Researcher: The target is a phage protein: MSEPVDIDNDEEEFAENTLIEAIENQIANDNPPAAKATFNKLTLVGYEREEILNLMAHVLAVEIDAILEEDRAFDTQWYEAALRALPELPPEKQ

The starting binder is a nanobody: DVQLVESGGGLVQPGGSLRLSCAASESLEGIAIMAWYRQGPGEQRELVAVIIGETITAYADSVKGRFTISRDNAKNMVYLLMSNLRPEDTAVYYCNRNGRPPWGQGTQVTVSS

The predicted pose of the binder on its target:
């Protein structure tokens, strides 16, 4: 899933920060419902906030990579299921 | 492919507001990611806001709390509502689906007293 990353600049770091911001917004807005539910459950189990956000961002990144490769709409059902399955991470898509 | 045309830019005073529009030539319903970018004079183009699906949003730190991205698939439109504008927001603004060519002509926003 690597982008062309020969460039030493902030593009990869900005993309990661963009994913984290997207996760934070989902939790704050309670939309999709799985986001806040997953955050709350992992918090109660004992995960730290930063770790939870990184796990959730990974799930979002998998879906984004698939969307970009397949040129398709966002799969909300898959995304919410994958969030609820955390801390178990989804397999990397082909 | 989808043609995207930006509009709504203009000259505005610091603290002002503008709504940018991005009209798509085809349906947006099958397009998961839409974004606004901007490029200031002599600068690289930077991501300003992204909307993924209909509800997942993220913003550059420099615009958080001031800009809002939205989309209206029924009208084939993407919007950027900009408020509390600053001189540093002066740029040509572009909408794009994946951060890659082709780019439209963009719409100029100039924030100046």

How does it sit?

Modeller: Mostly on CDR2. Numbering sequentially along each chain, binder Ile52 and Ile56 meet target Phe74, as does Ala32 from CDR1. Binder Lys64 and Arg97 form salt bridges with target Glu21 and Asp71, respectively. All structures and outcomes here are computed predictions about the interface, not measurements.

Researcher: CDR2's Thr55 rests against target Asn31. Suppose T55H were present. Would this become a poorer binder?

Modeller: No, it is predicted to be about as good. Histidine keeps that contact, apparently adding little. The starting design remains the parent, on which edits are made.

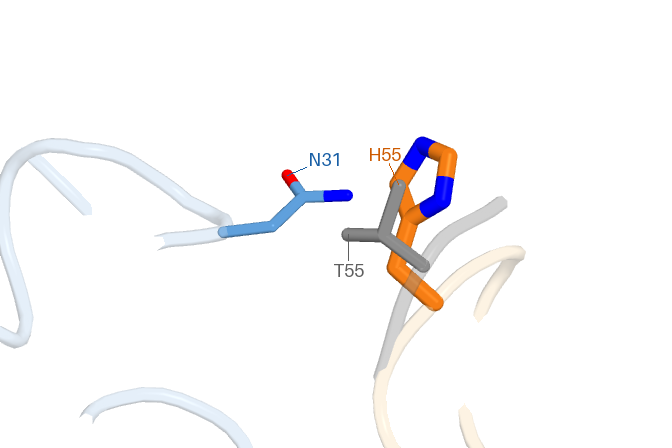
T55H beside target Asn31, with the old side chain gray, the new one orange and target residues blue. Dashes in these pictures mark polar contacts in a single prediction; the discussion ignores those that don't recur across predictions.

Researcher: CDR2's Ile56 lies against target Gln26 and Phe74. If I56Y were made, would binding suffer?

Modeller: Yes, predicted binding would suffer greatly. The variant cannot be placed reliably, perhaps because tyrosine's ring overfills a space that suits isoleucine.

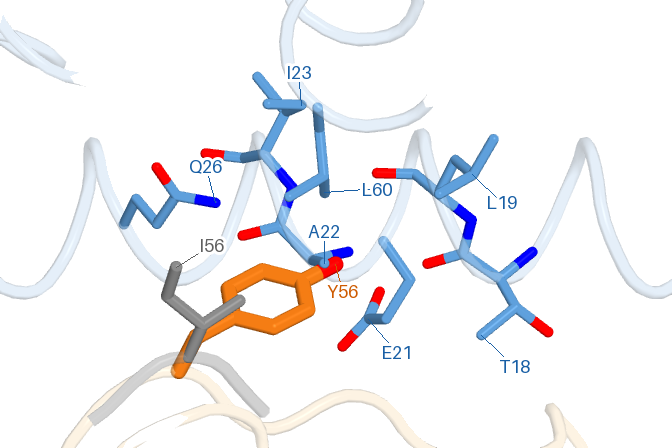
I56Y laid onto the parent's pose, near target Ala22, Gln26 and Leu60.

Researcher: CDR1's Ala32 touches target Ile67, Ala73 and Phe74. Tell me whether A32Y affects binding.

Modeller: It seems to: modelled binding weakens sharply. No dependable arrangement emerges. Alanine's methyl group probably allows a close approach that tyrosine blocks.

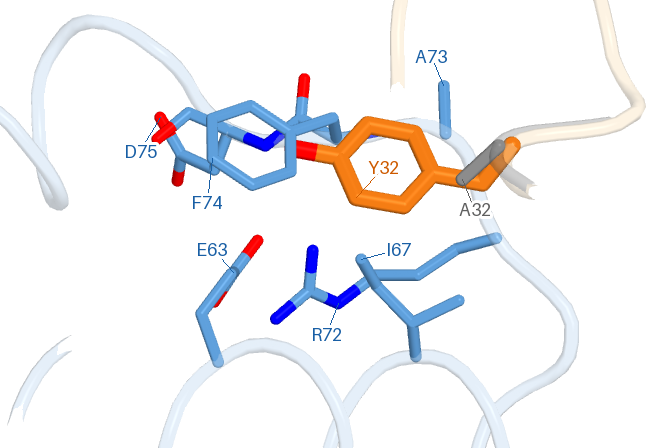
A32Y laid onto the parent's pose, near target Ile67, Ala73 and Phe74.

Researcher: CDR2's Ala58 meets target Thr18, Glu21 and Ala22. Would A58G make a poorer binder?

Modeller: Yes, a far poorer one is predicted, with no clear placement. Glycine removes the methyl group facing that target helix and may also loosen the backbone.

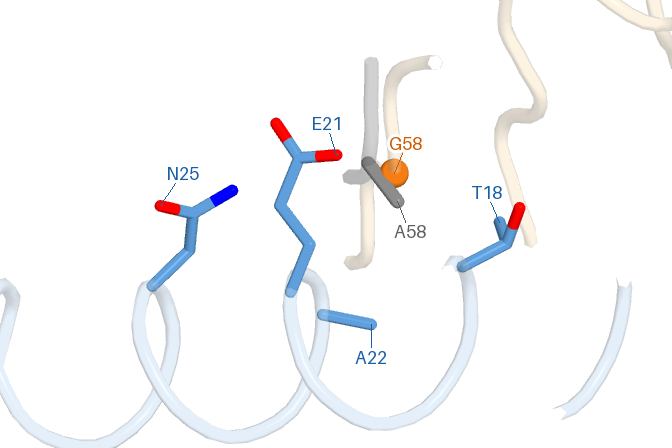
A58G with target Thr18, Glu21, Ala22 and Asn25.

Researcher: Binder Thr55 touches target Asn31, while CDR3's Asn98 grazes target Leu68. With T55V+N98V, would binding suffer?

Modeller: No, predicted binding would actually improve, making this the parent. Val55 keeps target Asn31, Val98 meets target Glu12 and Phe14, and binder Arg100 gains a salt bridge to target Asp71. Covering the aromatic ring with valine plausibly helps, but neither edit can be credited alone.

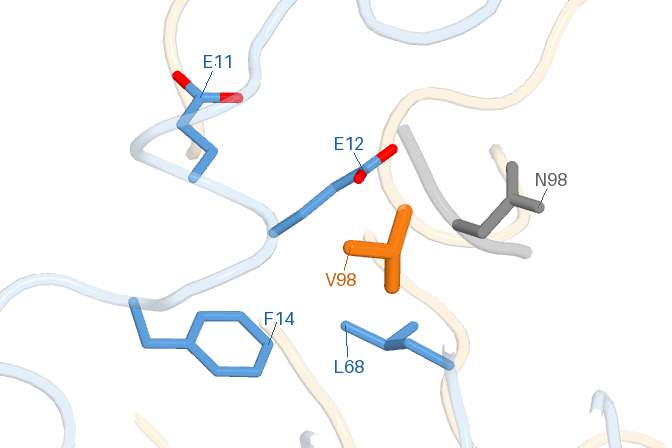
N98V with target Glu12, Phe14 and Leu68.

Researcher: CDR3's Gly99 hardly reaches target Glu12. Tell me whether G99P affects binding.

Modeller: It seems to: computed binding improves, and the edit carries forward. Pro99 only brushes target Leu68 and Asp71, and binder Arg100 loses its salt bridge, so contacts don't explain the gain. Proline may stiffen the loop in a useful shape.

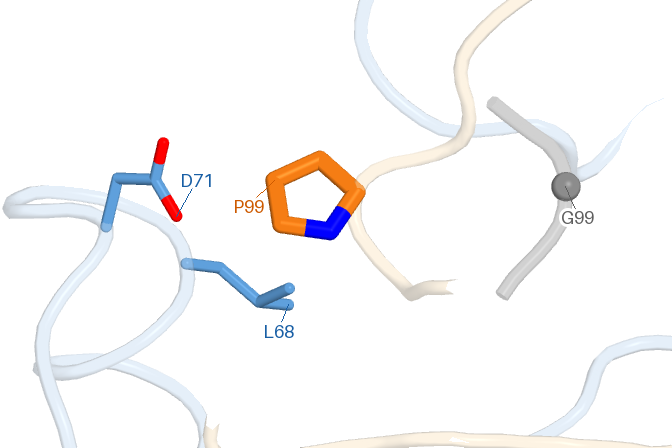
G99P near target Leu68 and Asp71, with the old binder laid onto the new pose.

Researcher: CDR2's Gly53 skims target Phe74. Suppose G53I were present. Would the binder be poorer?

Modeller: Yes, much poorer in the prediction. Ile53 reaches target Ile64, Ile67 and Phe74, but the binder sits differently. Making room for the side chain may compromise the fit elsewhere.

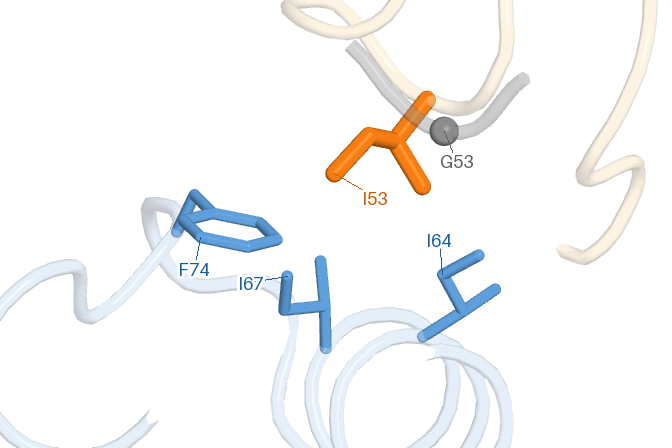
G53I near target Ile64, Ile67 and Phe74, with the old binder laid onto the new pose.

Researcher: Binder Gly53 grazes target Phe74, and Val55 meets target Asn31. If G53S+V55I were made, would binding suffer?

Modeller: Yes, predicted binding would drop steeply. Ser53 contacts target Phe74 and Ile55 spans target Asn31 and Pro32, but binder Ile56 loses a contact the parent makes with target Tyr79. Either edit might be displacing the loop.

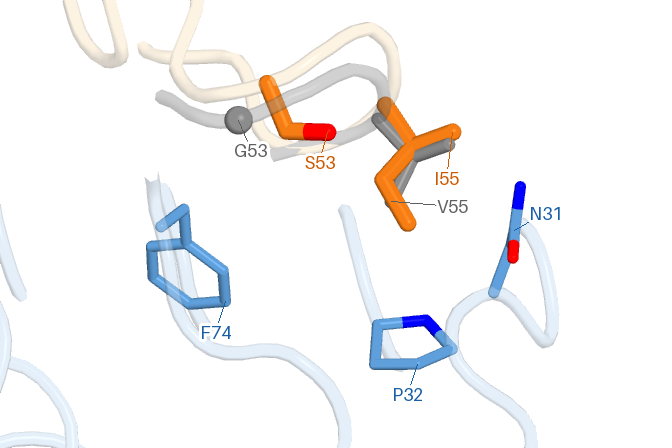
G53S+V55I with target Asn31, Pro32 and Phe74.

Researcher: CDR1's Glu29 brushes target Ala73, and binder Val55 rests on target Asn31. Does E29D+V55I affect binding?

Modeller: It doesn't appear to in the prediction, so the parent stays. Asp29 still brushes target Ala73, and Ile55 again adds target Pro32. Isoleucine seems tolerated, which casts suspicion on Ser53 in the previous pair.

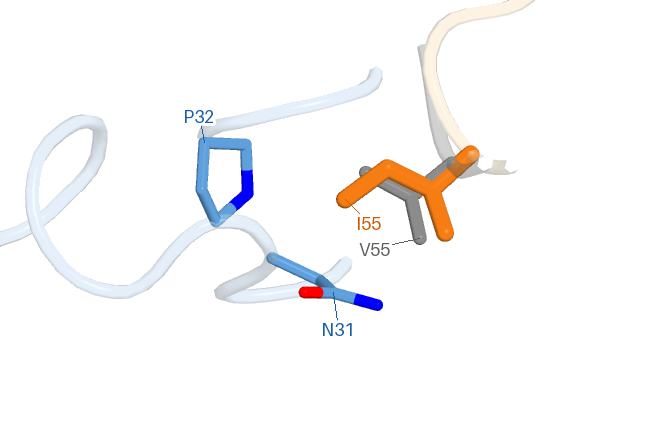
V55I with target Asn31 and Pro32.

Researcher: CDR1's Ile33 lies against target Phe14 and Ile67. Would I33F make a poorer binder?

Modeller: Yes, a far poorer one, as modelled. Phe33 keeps target Phe14 but trades Ile67 for Leu68. Both side chains are hydrophobic, so shape probably matters: a flat ring cannot fill the space as branched isoleucine does.

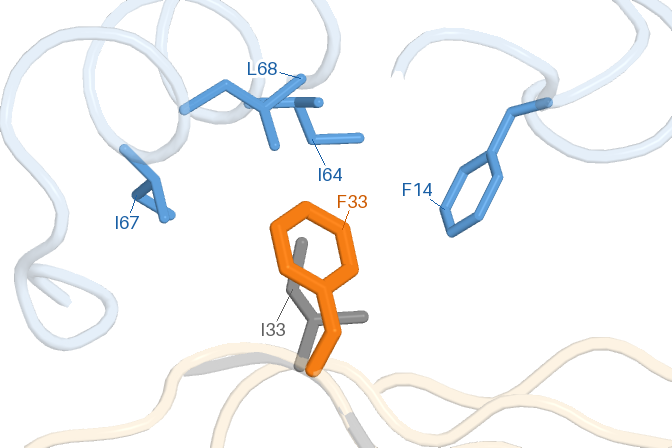
I33F with target Phe14, Ile64, Ile67 and Leu68.

Researcher: In CDR2, Val50 and Gly53 lightly touch target Thr18 and Phe74, respectively. With V50P+G53S, would binding suffer?

Modeller: Yes, it is expected to suffer. Pro50 meets target Phe14 and Ser53 meets target Phe74, while binder Ile56 again loses target Tyr79. Both serine variants share that loss, suggesting serine shifts the loop, though proline's part is unresolved.

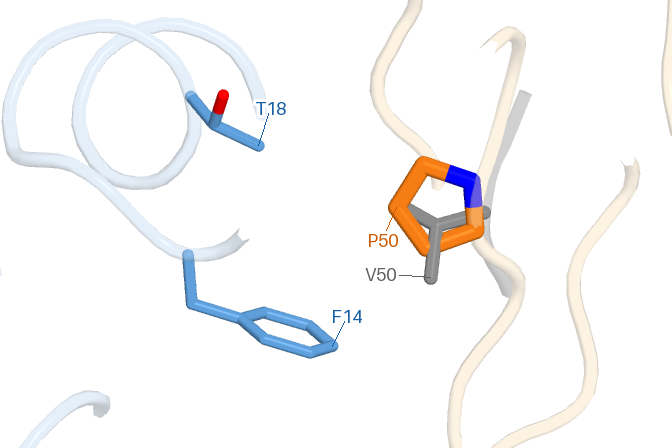
V50P with target Phe14 and Thr18.

Researcher: Binder Val55 sits on target Asn31, and Val98 on target Phe14. Tell me whether V55G+V98N affects binding.

Modeller: It seems to: predicted binding weakens greatly. Neither new residue holds a consistent contact, and binder Ile56 loses target Tyr79. Lost packing is the likely cause, but each edit's share is unknown.

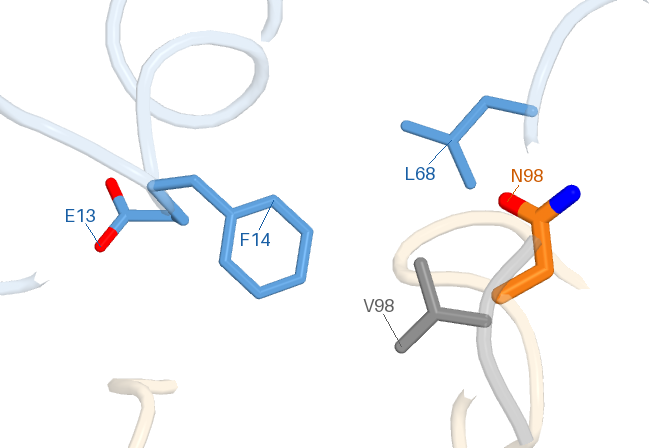
V98N with target Glu13, Phe14 and Leu68.

Researcher: CDR3's Arg100 has no stable target contact in this parent. Suppose R100W were present. Would the binder be poorer?

Modeller: Yes, it is predicted to be poorer. Tryptophan finds no lasting partner either, so contacts offer no explanation. Arginine's positive charge may suit this acidic target even at a distance.

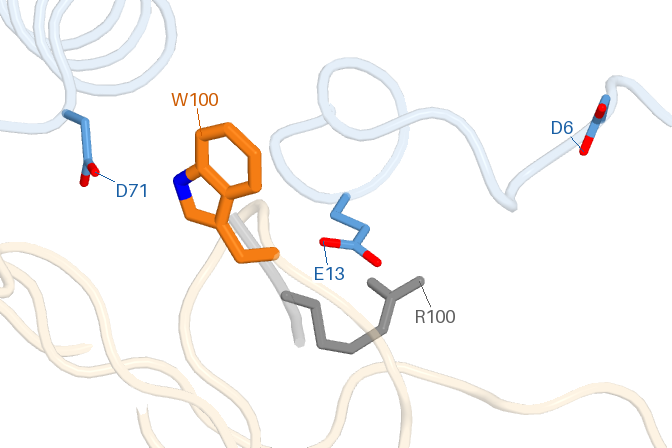
R100W with target Asp6, Glu13 and Asp71.

Researcher: Binder Ile33 touches target Phe14 and Ile67, while binder Arg100 lacks a regular partner. If I33Y+R100K were made, would binding suffer?

Modeller: Yes, computed binding would suffer badly. Tyr33 retains only target Phe14, and Lys100 makes no consistent contact. Since lysine preserves the charge and I33F alone is damaging, the ring is the likelier cause.

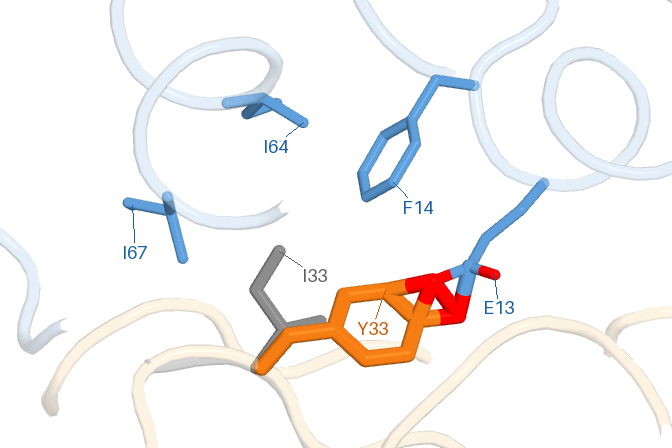
I33Y with target Glu13, Phe14, Ile64 and Ile67.

Researcher: Binder Val55 rests against target Asn31. Tell me whether V55Q affects binding.

Modeller: It seems to: modelled binding weakens. Glutamine keeps the contact and even adds a hydrogen bond to target Asn31. That bond may not repay the cost of ordering a flexible polar side chain and stripping away its water.

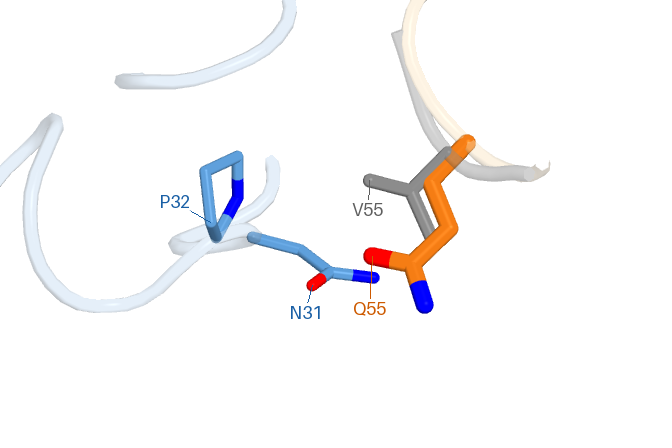
V55Q with target Asn31 and Pro32.

Researcher: CDR3's Pro101 makes no lasting contact with the target. Would P101S make a poorer binder?

Modeller: No, a better one is predicted, and it becomes the parent. Ser101 has no regular partner either, but binder Arg100 now meets target Asn9, while binder Ala58 loses target Glu21. The benefit looks indirect, perhaps from letting CDR3 settle differently.

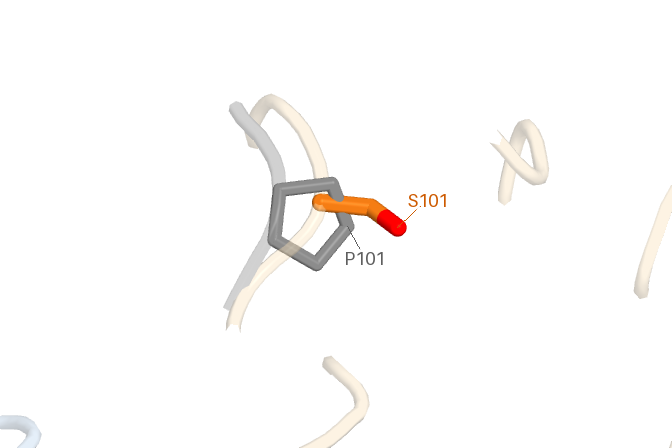
P101S, with no target residue close enough to be drawn.

Researcher: In this parent, binder Ile33 still touches target Phe14 and Ile67. If I33F were made now, would binding suffer?

Modeller: Yes, predicted binding again falls sharply. Phe33 holds only target Phe14, and binder Arg100 loses target Asn9. Every aromatic replacement tried here loses target Ile67, which supports a shape mismatch.

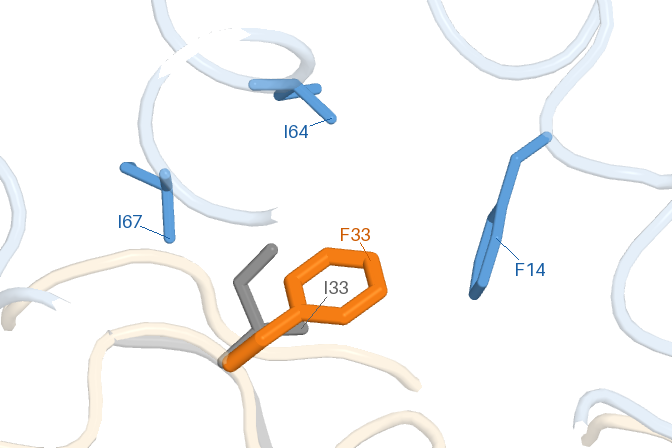
I33F with target Phe14, Ile64 and Ile67.

Researcher: Which design is best overall?

Modeller: The one carrying T55V+N98V+G99P+P101S: DVQLVESGGGLVQPGGSLRLSCAASESLEGIAIMAWYRQGPGEQRELVAVIIGEVITAYADSVKGRFTISRDNAKNMVYLLMSNLRPEDTAVYYCNRVPRSPWGQGTQVTVSS

It is predicted to bind far better than the start, with a confidently modelled interface. In that complex, binder Pro99 rests on target Leu68 and Asp71, and binder Arg100 touches target Asn9 and forms a salt bridge with target Asp6.

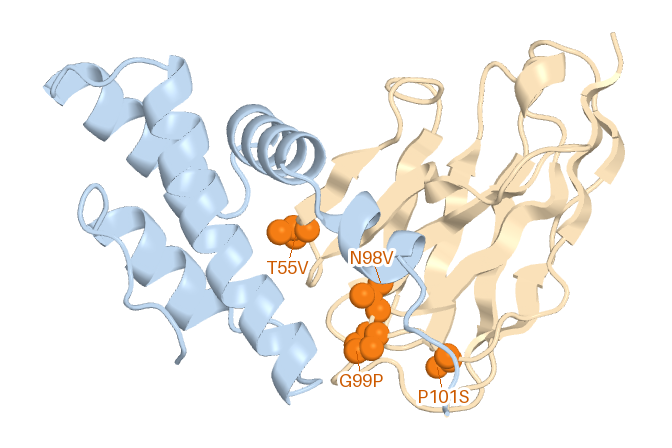
The final complex, with the target pale blue, the binder pale orange and side chains that differ from the start as orange spheres.

Researcher: What does this target want from a binder?

Modeller: The predictions favor closely fitted, nonaromatic hydrophobic side chains around two target phenylalanines: binder Ile33 and Val98 on Phe14, and binder Ala32, Ile52 and Ile56 on Phe74. In CDR2 they also favor glycine at 53, alanine at 58 against target Ala22, and valine or probably isoleucine at 55 against target Asn31.

Around that core, they favor positive charges facing acidic ones, with binder Lys64, Arg97 and Arg100 paired to target Glu21, Asp71 and Asp6. CDR3 does best with proline at 99 and serine at 101, probably through loop shape.

They disfavor aromatic rings at binder positions 32, 33, 56 and 100, a side chain at 53, glycine at 58 and glutamine at 55. An added contact or hydrogen bond does not by itself mean better predicted binding.